The target was a DUF2442 domain-containing protein from Coriobacteriia, whose residues carry no prefix here: MFIKDGIAYAGEPVSGVKVIDAKVVNDLSMLVTFSTGETRLFDAAYLTKLPAFESLANRSVFDAFKIDRGVVTWNDGDIDVAPQEMYVKSFKYETVA

The starting antibody Fv, with heavy (H:) and light (L:) chains each numbered sequentially: VH: QVQLVQSGAEVKKPGASVKVSCKASGYTSTFYYMNWMRQAPGQGLEWMGWIFSPSDYPTYADKFQGRVTFTLDTSISTAYMELSRLRSDDTAVYYCARPDLTSPGYYFDYWGQGTLVTVSS VL: DVVMTQSPLSLPVTLGQPASISCRSSQSLLNGNGKTYLHWYLQKPGQSPQLLIYLASNRFSGVPDRFSGSGSGTDFTLKISRVEAEDVGVYYCMQTFEIQATFGQGTKLEIK

Here is the predicted structure of the unmutated complex.
Amino acid sequence: MFIKDGIAYAGEPVSGVKVIDAKVVNDLSMLVTFSTGETRLFDAAYLTKLPAFESLANRSVFDAFKIDRGVVTWNDGDIDVAPQEMYVKSFKYETVA
Amino acid sequence: QVQLVQSGAEVKKPGASVKVSCKASGYTSTFYYMNWMRQAPGQGLEWMGWIFSPSDYPTYADKFQGRVTFTLDTSISTAYMELSRLRSDDTAVYYCARPDLTSPGYYFDYWGQGTLVTVSS
Amino acid sequence: DVVMTQSPLSLPVTLGQPASISCRSSQSLLNGNGKTYLHWYLQKPGQSPQLLIYLASNRFSGVPDRFSGSGSGTDFTLKISRVEAEDVGVYYCMQTFEIQATFGQGTKLEIK
């Protein structure tokens, strides 16, 4: 598995992971279901510090995500996050009983 | 049964730093945003920012960027807020609040009891 | 920043009478998902704020039904149908439409 600041580069993606489903929860978090069968919690707050992603700090923009061919997108595709970045930056989601 | 218990009152001189703790109990999830607010005497409420567990990634309100640091110690379910280069107008009651991650409205349902920080020469 | 403006700032009320508090935001708090990110809190003397109303009109658990919230867009109202002694304190509106949450100045409700 390769990681270069969350961006998959050049060669084939090792896993070929895709996003199947997503749901916004509180704040800037999403529950994301991947093609691996896993549902994981993704916190997007770090993205808002990057110039290309600053608009995600607006809840109306963040909440209006779409899934386009296995990729989470915003603003009609102007903003996206690679599924592998989303996977490696997310946490295994389980409630504490 | 959910509870947030904050550290006791502090008296500080201008230029010093203060670190307020907030210990959580009764929560069932380890995923949360710990929020910090403050209220100057006789004044309204002001949001200072949050920190996300488990990533430890903080988000600070613009006014406090560069002076405030949020940290977590998940082993003891405690969040910390440190404010540096204190001024007299930092005198306030400081609050923590930890909304339920599954609450879709981004509101603060449970607050700590507050910590009075007094900054005087 | 979203500026929240409350009126009145001081509200003396006779026990058993209705009370109404206004809150205005500098921009719409209506999200594209149909939700309005405006909340109301009560801070009783010597206590931390407590949530009364969330998403403009929903009463939080344990809040008496004499409290109601209404409005959308930029103009919001909290109503108390019959004021009781335990309702004394400072009422705040808060928006969470933006990450940087902001509060109104507060309305101090007193029994006259």

All structures and effects on binding were computed predictions, presumably reasonable but never measured.

## Mutant 1: H:P58T

H:P58, in CDR-H2, had no lasting contact with the target. The predicted consequence of H:P58T for binding was a large loss, and the antibody could no longer be placed with confidence. Contacts did not explain this, though proline may have braced the loop in this design.

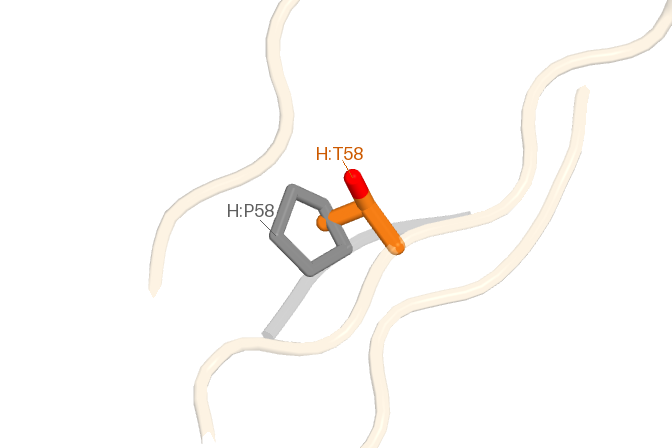
H:P58T laid onto the earlier pose, with the old side chain gray and the new one orange; target residues, blue elsewhere, are too distant to appear. These views use one predicted model apiece and draw its polar contacts as dashes; the text counts only contacts that most of the models share.

## Mutant 2: H:F31D/L:N31D

H:F31 in CDR-H1 lay against L41 and Y93, and L:N31 in CDR-L1 hydrogen-bonded to D63. With aspartate at both, predicted binding suffered badly, and no reliable complex emerged. A carboxylate beside a hydrophobic patch, or one facing the acidic D63, could have been responsible.

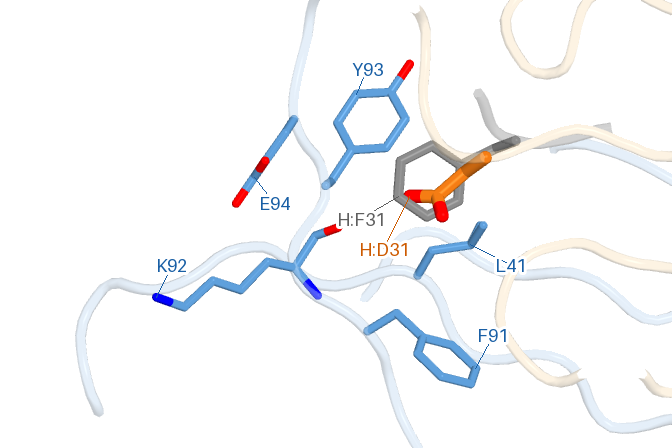
H:F31D with target L41, F91 and Y93.

## Mutant 3: L:F97I

L:F97 in CDR-L3 only grazed R59 and S60. Swapping in isoleucine gave a stronger predicted binder, which became the current lead. L:I97 formed a main-chain hydrogen bond with R59, and L:I99 another with A57. The H:Y60 backbone also bonded to K49, while H:L101 left L41. The smaller, β-branched residue probably let the loop settle against the target's backbone.

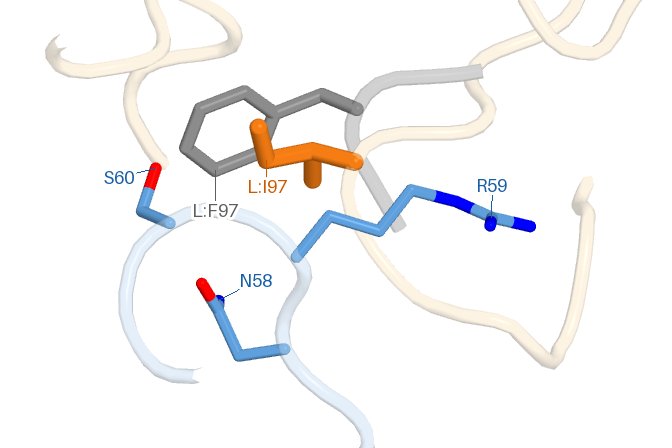
L:F97I with target N58, R59 and S60.

## Mutant 4: H:F31N/H:Y106K

H:F31 touched L41 and Y93, while H:Y106 in CDR-H3 contacted N26, D27 and R59. With asparagine and lysine in their places, the antibody was a roughly unchanged partner in the prediction, and the current lead stood. H:N31 retained only L41, and H:K106 only D27. Neither ring seemed indispensable, perhaps because lysine's charge suited the acidic surroundings.

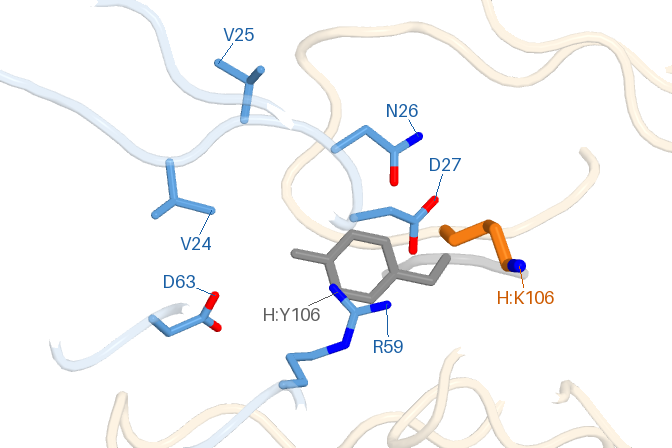
H:Y106K with target N26, D27, R59 and D63.

## Mutant 5: L:Y37Q/L:E98M

L:Y37 in CDR-L1 rested on R59, and L:E98 in CDR-L3 on N58. The two swaps brought a predicted gain and were carried forward. L:Q37 made no persistent contact, but L:M98 covered both A57 and N58. The L:L30 backbone gained a bond to S60, while H:Y60 and H:S103 lost their bonds to K49 and N26. Methionine is easier to bury than glutamate, which may have helped, although neither swap was tested alone.

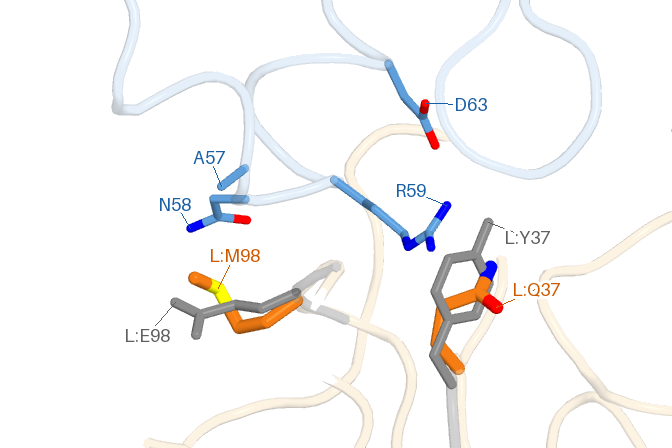
L:Y37Q/L:E98M with target A57, N58, R59 and D63.

## Mutant 6: H:F31Y/H:D100E

H:F31 now touched L41, F91 and Y93, and the backbone of H:D100 in CDR-H3 bonded to N26. Predicted binding was essentially unaffected by these conservative swaps, and neither was kept. Tyrosine preserved the packing and added a hydrogen bond to the K92 backbone, while glutamate retained the N26 bond. The new hydroxyl may simply have traded water for a protein partner.

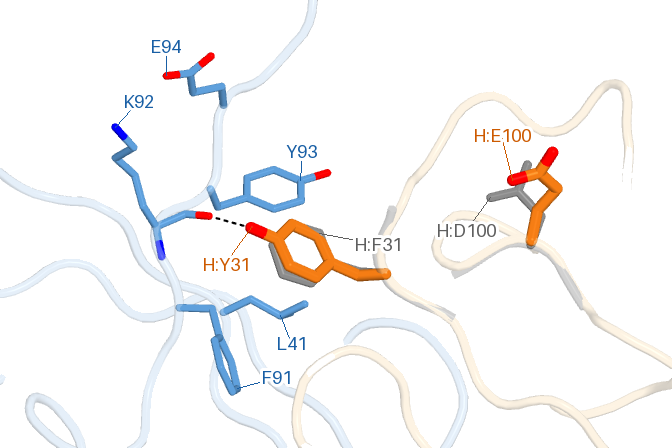
H:F31Y/H:D100E with target L41, F91, K92 and Y93.

## Mutant 7: H:W50H/H:Y57Q/L:I99Q

In CDR-H2, H:W50 covered D27 and L28, and H:Y57 met A45, Y46 and K49. L:I99 in CDR-L3 touched L28 and A57. With all three swapped, the antibody was predicted to be a far looser partner, without a dependable binding orientation. Losing so much nonpolar surface, especially around L28, was a likely cause, but no single swap could be blamed.

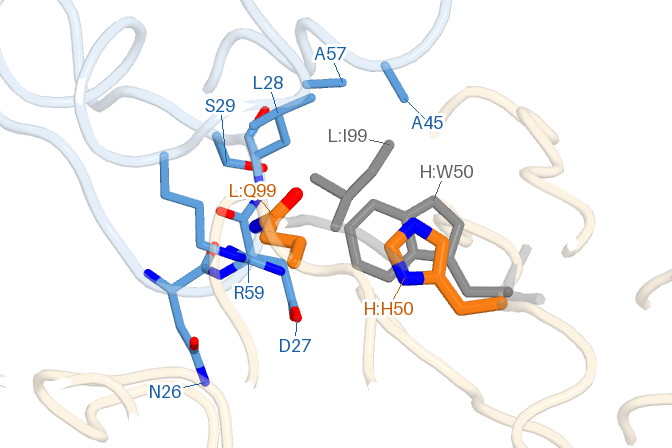
H:W50H/L:I99Q laid onto the earlier pose, with target D27, L28 and A57.

## Mutant 8: H:T102L/L:N31S

H:T102 in CDR-H3 had no stable contact, whereas L:N31 touched and hydrogen-bonded to D63. Swapping in leucine and serine produced a far stronger predicted binder, now the current lead. H:L102 reached V25, H:L101 regained L41, and L:S31 preserved the D63 bond. L:N33 also met D63, and the L:M98 backbone bonded to R59, though L:L30 released S60. A larger hydrophobic cluster around V25 was one plausible reason, and a closer fit of CDR-L1 another.

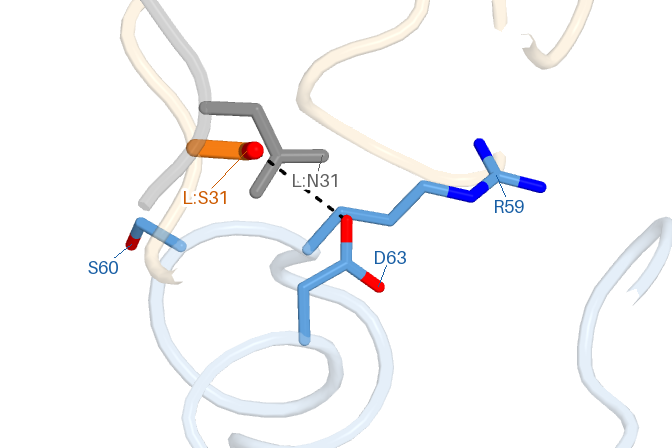
L:N31S with target R59, S60 and D63.

## Mutant 9: H:Y33F/H:P99L/L:T96I

H:Y33 in CDR-H1 lay along N26 to L28, hydrogen-bonding to S29, D43 and the L28 backbone. H:P99 in CDR-H3 skimmed N26 and D27, and the backbone of L:T96 in CDR-L3 bonded to R59. The computed result of the three swaps was a large loss. The antibody docked differently, with H:F33 on V25, H:L99 just reaching K23 and L:I96 disengaged. Removing the hydroxyl or reshaping either CDR3 could have dislodged it.

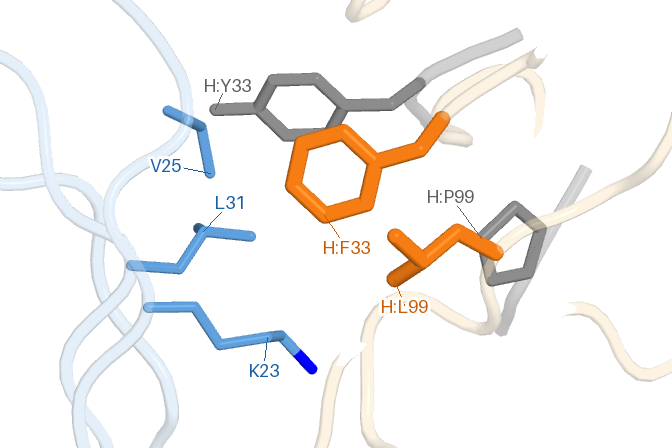
H:Y33F/H:P99L with target K23, V25 and L31, the earlier binder laid onto the mutant's pose.

## Mutant 10: H:L101I/L:M98E

H:L101 in CDR-H3 bridged V25 and L41, and L:M98 lay on A57 and N58. With isoleucine at the first and glutamate restored at the second, predicted binding fell sharply. Both kept their backbone hydrogen bonds, but H:I101 lost L41 and L:E98 lost its packing. Side-chain fit apparently mattered at one or both sites.

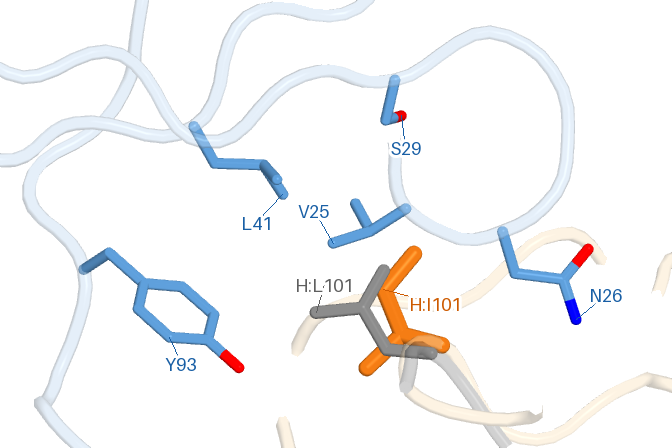
H:L101I with target V25, N26 and L41.

## Mutant 11: H:Y33R

H:Y33 linked the N26 to L28 loop with S29 and D43. Swapping in arginine left a weaker predicted binder. H:R33 formed a salt bridge with D43 and hydrogen bonds to S29 and the D27 backbone, but no longer touched N26 or L28. Here the new charge pair seemingly failed to repay the loss of the ring.

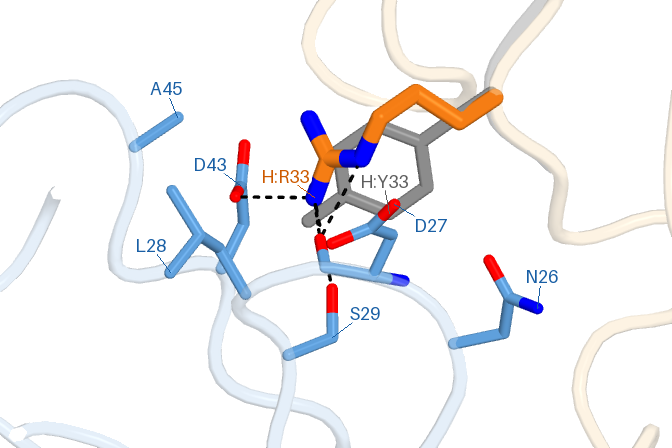
H:Y33R with target D27, L28, S29 and D43.

## Mutant 12: H:T59Q/H:Y106W/L:I97Q

H:T59 in CDR-H2 brushed A45 and K49. H:Y106 lay on N26, D27 and R59 and hydrogen-bonded to D63, while L:I97 rested on R59 and S60. The triple mutant was modelled as a much looser partner. Yet H:Q59 gained hydrogen bonds to A45 and T48, H:W106 to N26 and D27, and L:Q97 to S60. These may not have offset the lost D63 bond, the lost isoleucine packing and the cost of desolvating polar groups.

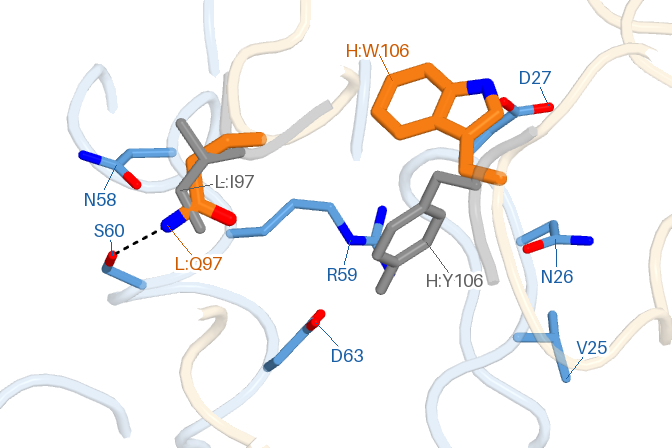
H:Y106W/L:I97Q with target N26, D27, R59, S60 and D63.

## Mutant 13: L:G32Y/L:N33R/L:I97S

In CDR-L1, L:G32 sat lightly by R59, S60, D63 and A64, and L:N33 touched D63. L:I97 covered R59 and S60. Together the swaps brought a predicted loss. L:Y32 merely grazed S60, L:R33 and the nearby L:S31 left D63, and L:S97 kept only its main-chain bond. The light chain had probably loosened its hold on this target helix.

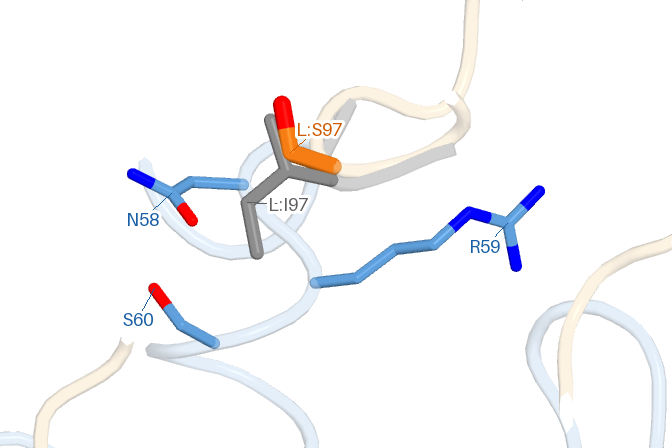
L:I97S with target N58, R59 and S60.

## Mutant 14: H:S103I

H:S103 in CDR-H3 scarcely reached N26. With isoleucine there, predicted binding suffered. The new side chain gained nothing, while H:L102 lost V25 and H:Y33 lost N26. Its branched bulk may have shifted the loop.

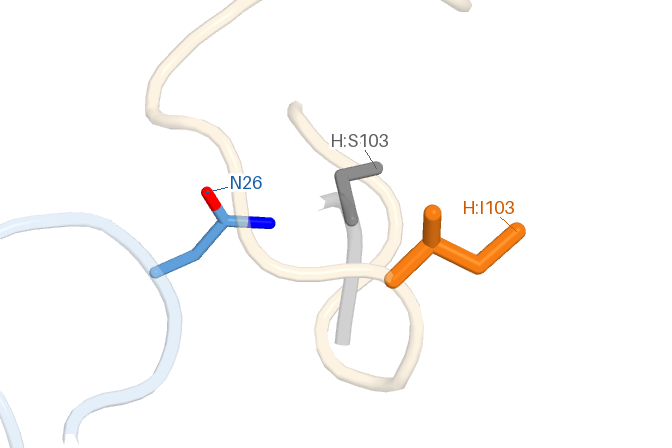
H:S103I with target N26.

## Mutant 15: H:L102F/L:G32R

H:L102 rested on V25, and L:G32 made only glancing contacts between R59 and A64. Swapping in phenylalanine and arginine left about as good a predicted binder, so the current lead remained. H:F102 added target residue L31, and L:R32 reached S60, V61, A64 and N75. Losses elsewhere may have cancelled these gains: H:L101 left L41, and the hydrogen bonds from H:Y33 to S29 and L:S31 to D63 disappeared.

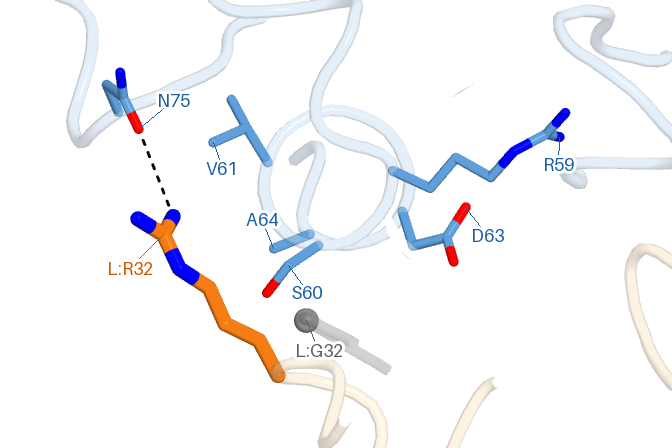
L:G32R with target S60, V61, A64 and N75.

## Mutant 16: H:Y33R/H:P58T/L:A101R

H:Y33 still engaged N26 to S29 and D43, while neither H:P58 nor L:A101 in CDR-L3 made lasting contact. With all three swaps, the antibody was predicted to be a tighter partner and became the current lead. H:R33 again paired with D43, and L:R101 formed a salt bridge with D27 despite lying near the positive R59. H:T58 stayed off the target, and L:S31 lost its D63 hydrogen bond.

H:Y33R alone had weakened predicted binding in the same lead, and H:P58T alone had greatly weakened it in the starting design, so their effects appeared to depend on context. Two arginines engaging both aspartates offered a plausible explanation, but L:A101R was never tested alone.

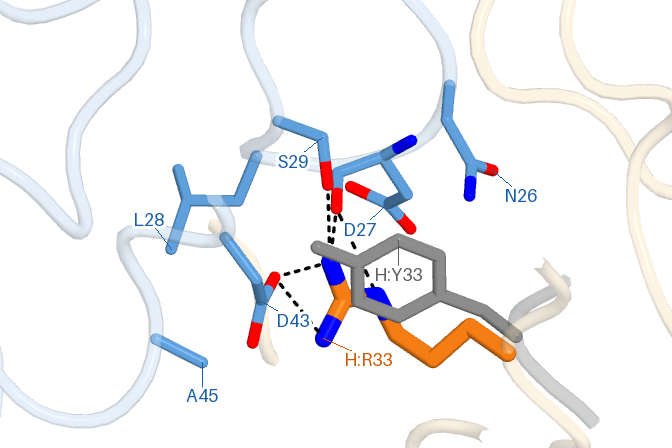
H:Y33R in the triple mutant, with target D27, S29 and D43.

## The resulting design

The best design was mutant 16, predicted to bind far better than the start. It carried H:Y33R/H:P58T/H:T102L and L:N31S/L:Y37Q/L:F97I/L:E98M/L:A101R.

Its sequence: VH: QVQLVQSGAEVKKPGASVKVSCKASGYTSTFYRMNWMRQAPGQGLEWMGWIFSPSDYTTYADKFQGRVTFTLDTSISTAYMELSRLRSDDTAVYYCARPDLLSPGYYFDYWGQGTLVTVSS VL: DVVMTQSPLSLPVTLGQPASISCRSSQSLLSGNGKTQLHWYLQKPGQSPQLLIYLASNRFSGVPDRFSGSGSGTDFTLKISRVEAEDVGVYYCMQTIMIQRTFGQGTKLEIK

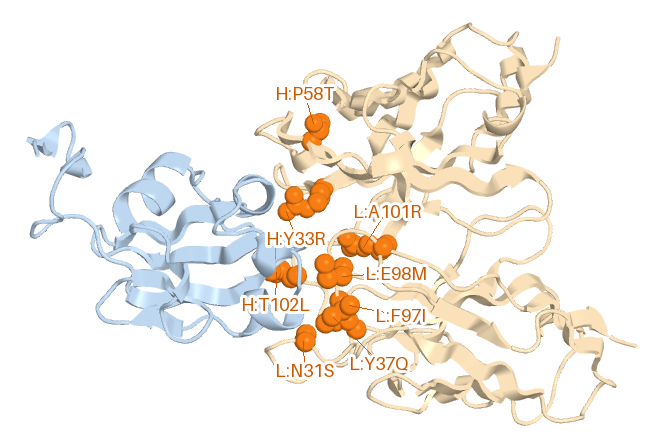
The whole final complex, with the target pale blue, the binder pale orange and side chains differing from the start as orange spheres.

The predictions favored nonpolar cover for the target's V25, L41, F91 and Y93. Leucines at H:101 and H:102 supplied it, alongside H:F52 and a neutral residue at H:31, where phenylalanine, tyrosine and asparagine were all tolerated. The aromatic H:W50 and H:Y57 covered D27, L28, A45 and Y46.

The acidic D27 and D43 suited a hydrogen-bond donor at H:33, either tyrosine or, in the final combination with L:R101, arginine. The stretch from A57 to D63 favored backbone hydrogen bonds from CDR-L3, supported by isoleucine, methionine and isoleucine at L:97 to L:99, with H:Y106 and small polar CDR-L1 residues beside D63.

The predictions disfavored isoleucine at H:103, and H:Y33R or H:P58T alone. Less certainly, because the swaps came in groups, they disfavored acids at H:31, L:31 and L:98, phenylalanine at H:33, isoleucine at H:101, and polar replacements for the packing residues of CDR-H2 and CDR-L3. Extra hydrogen bonds or salt bridges were no assurance of better predicted binding when they came at the expense of existing packing.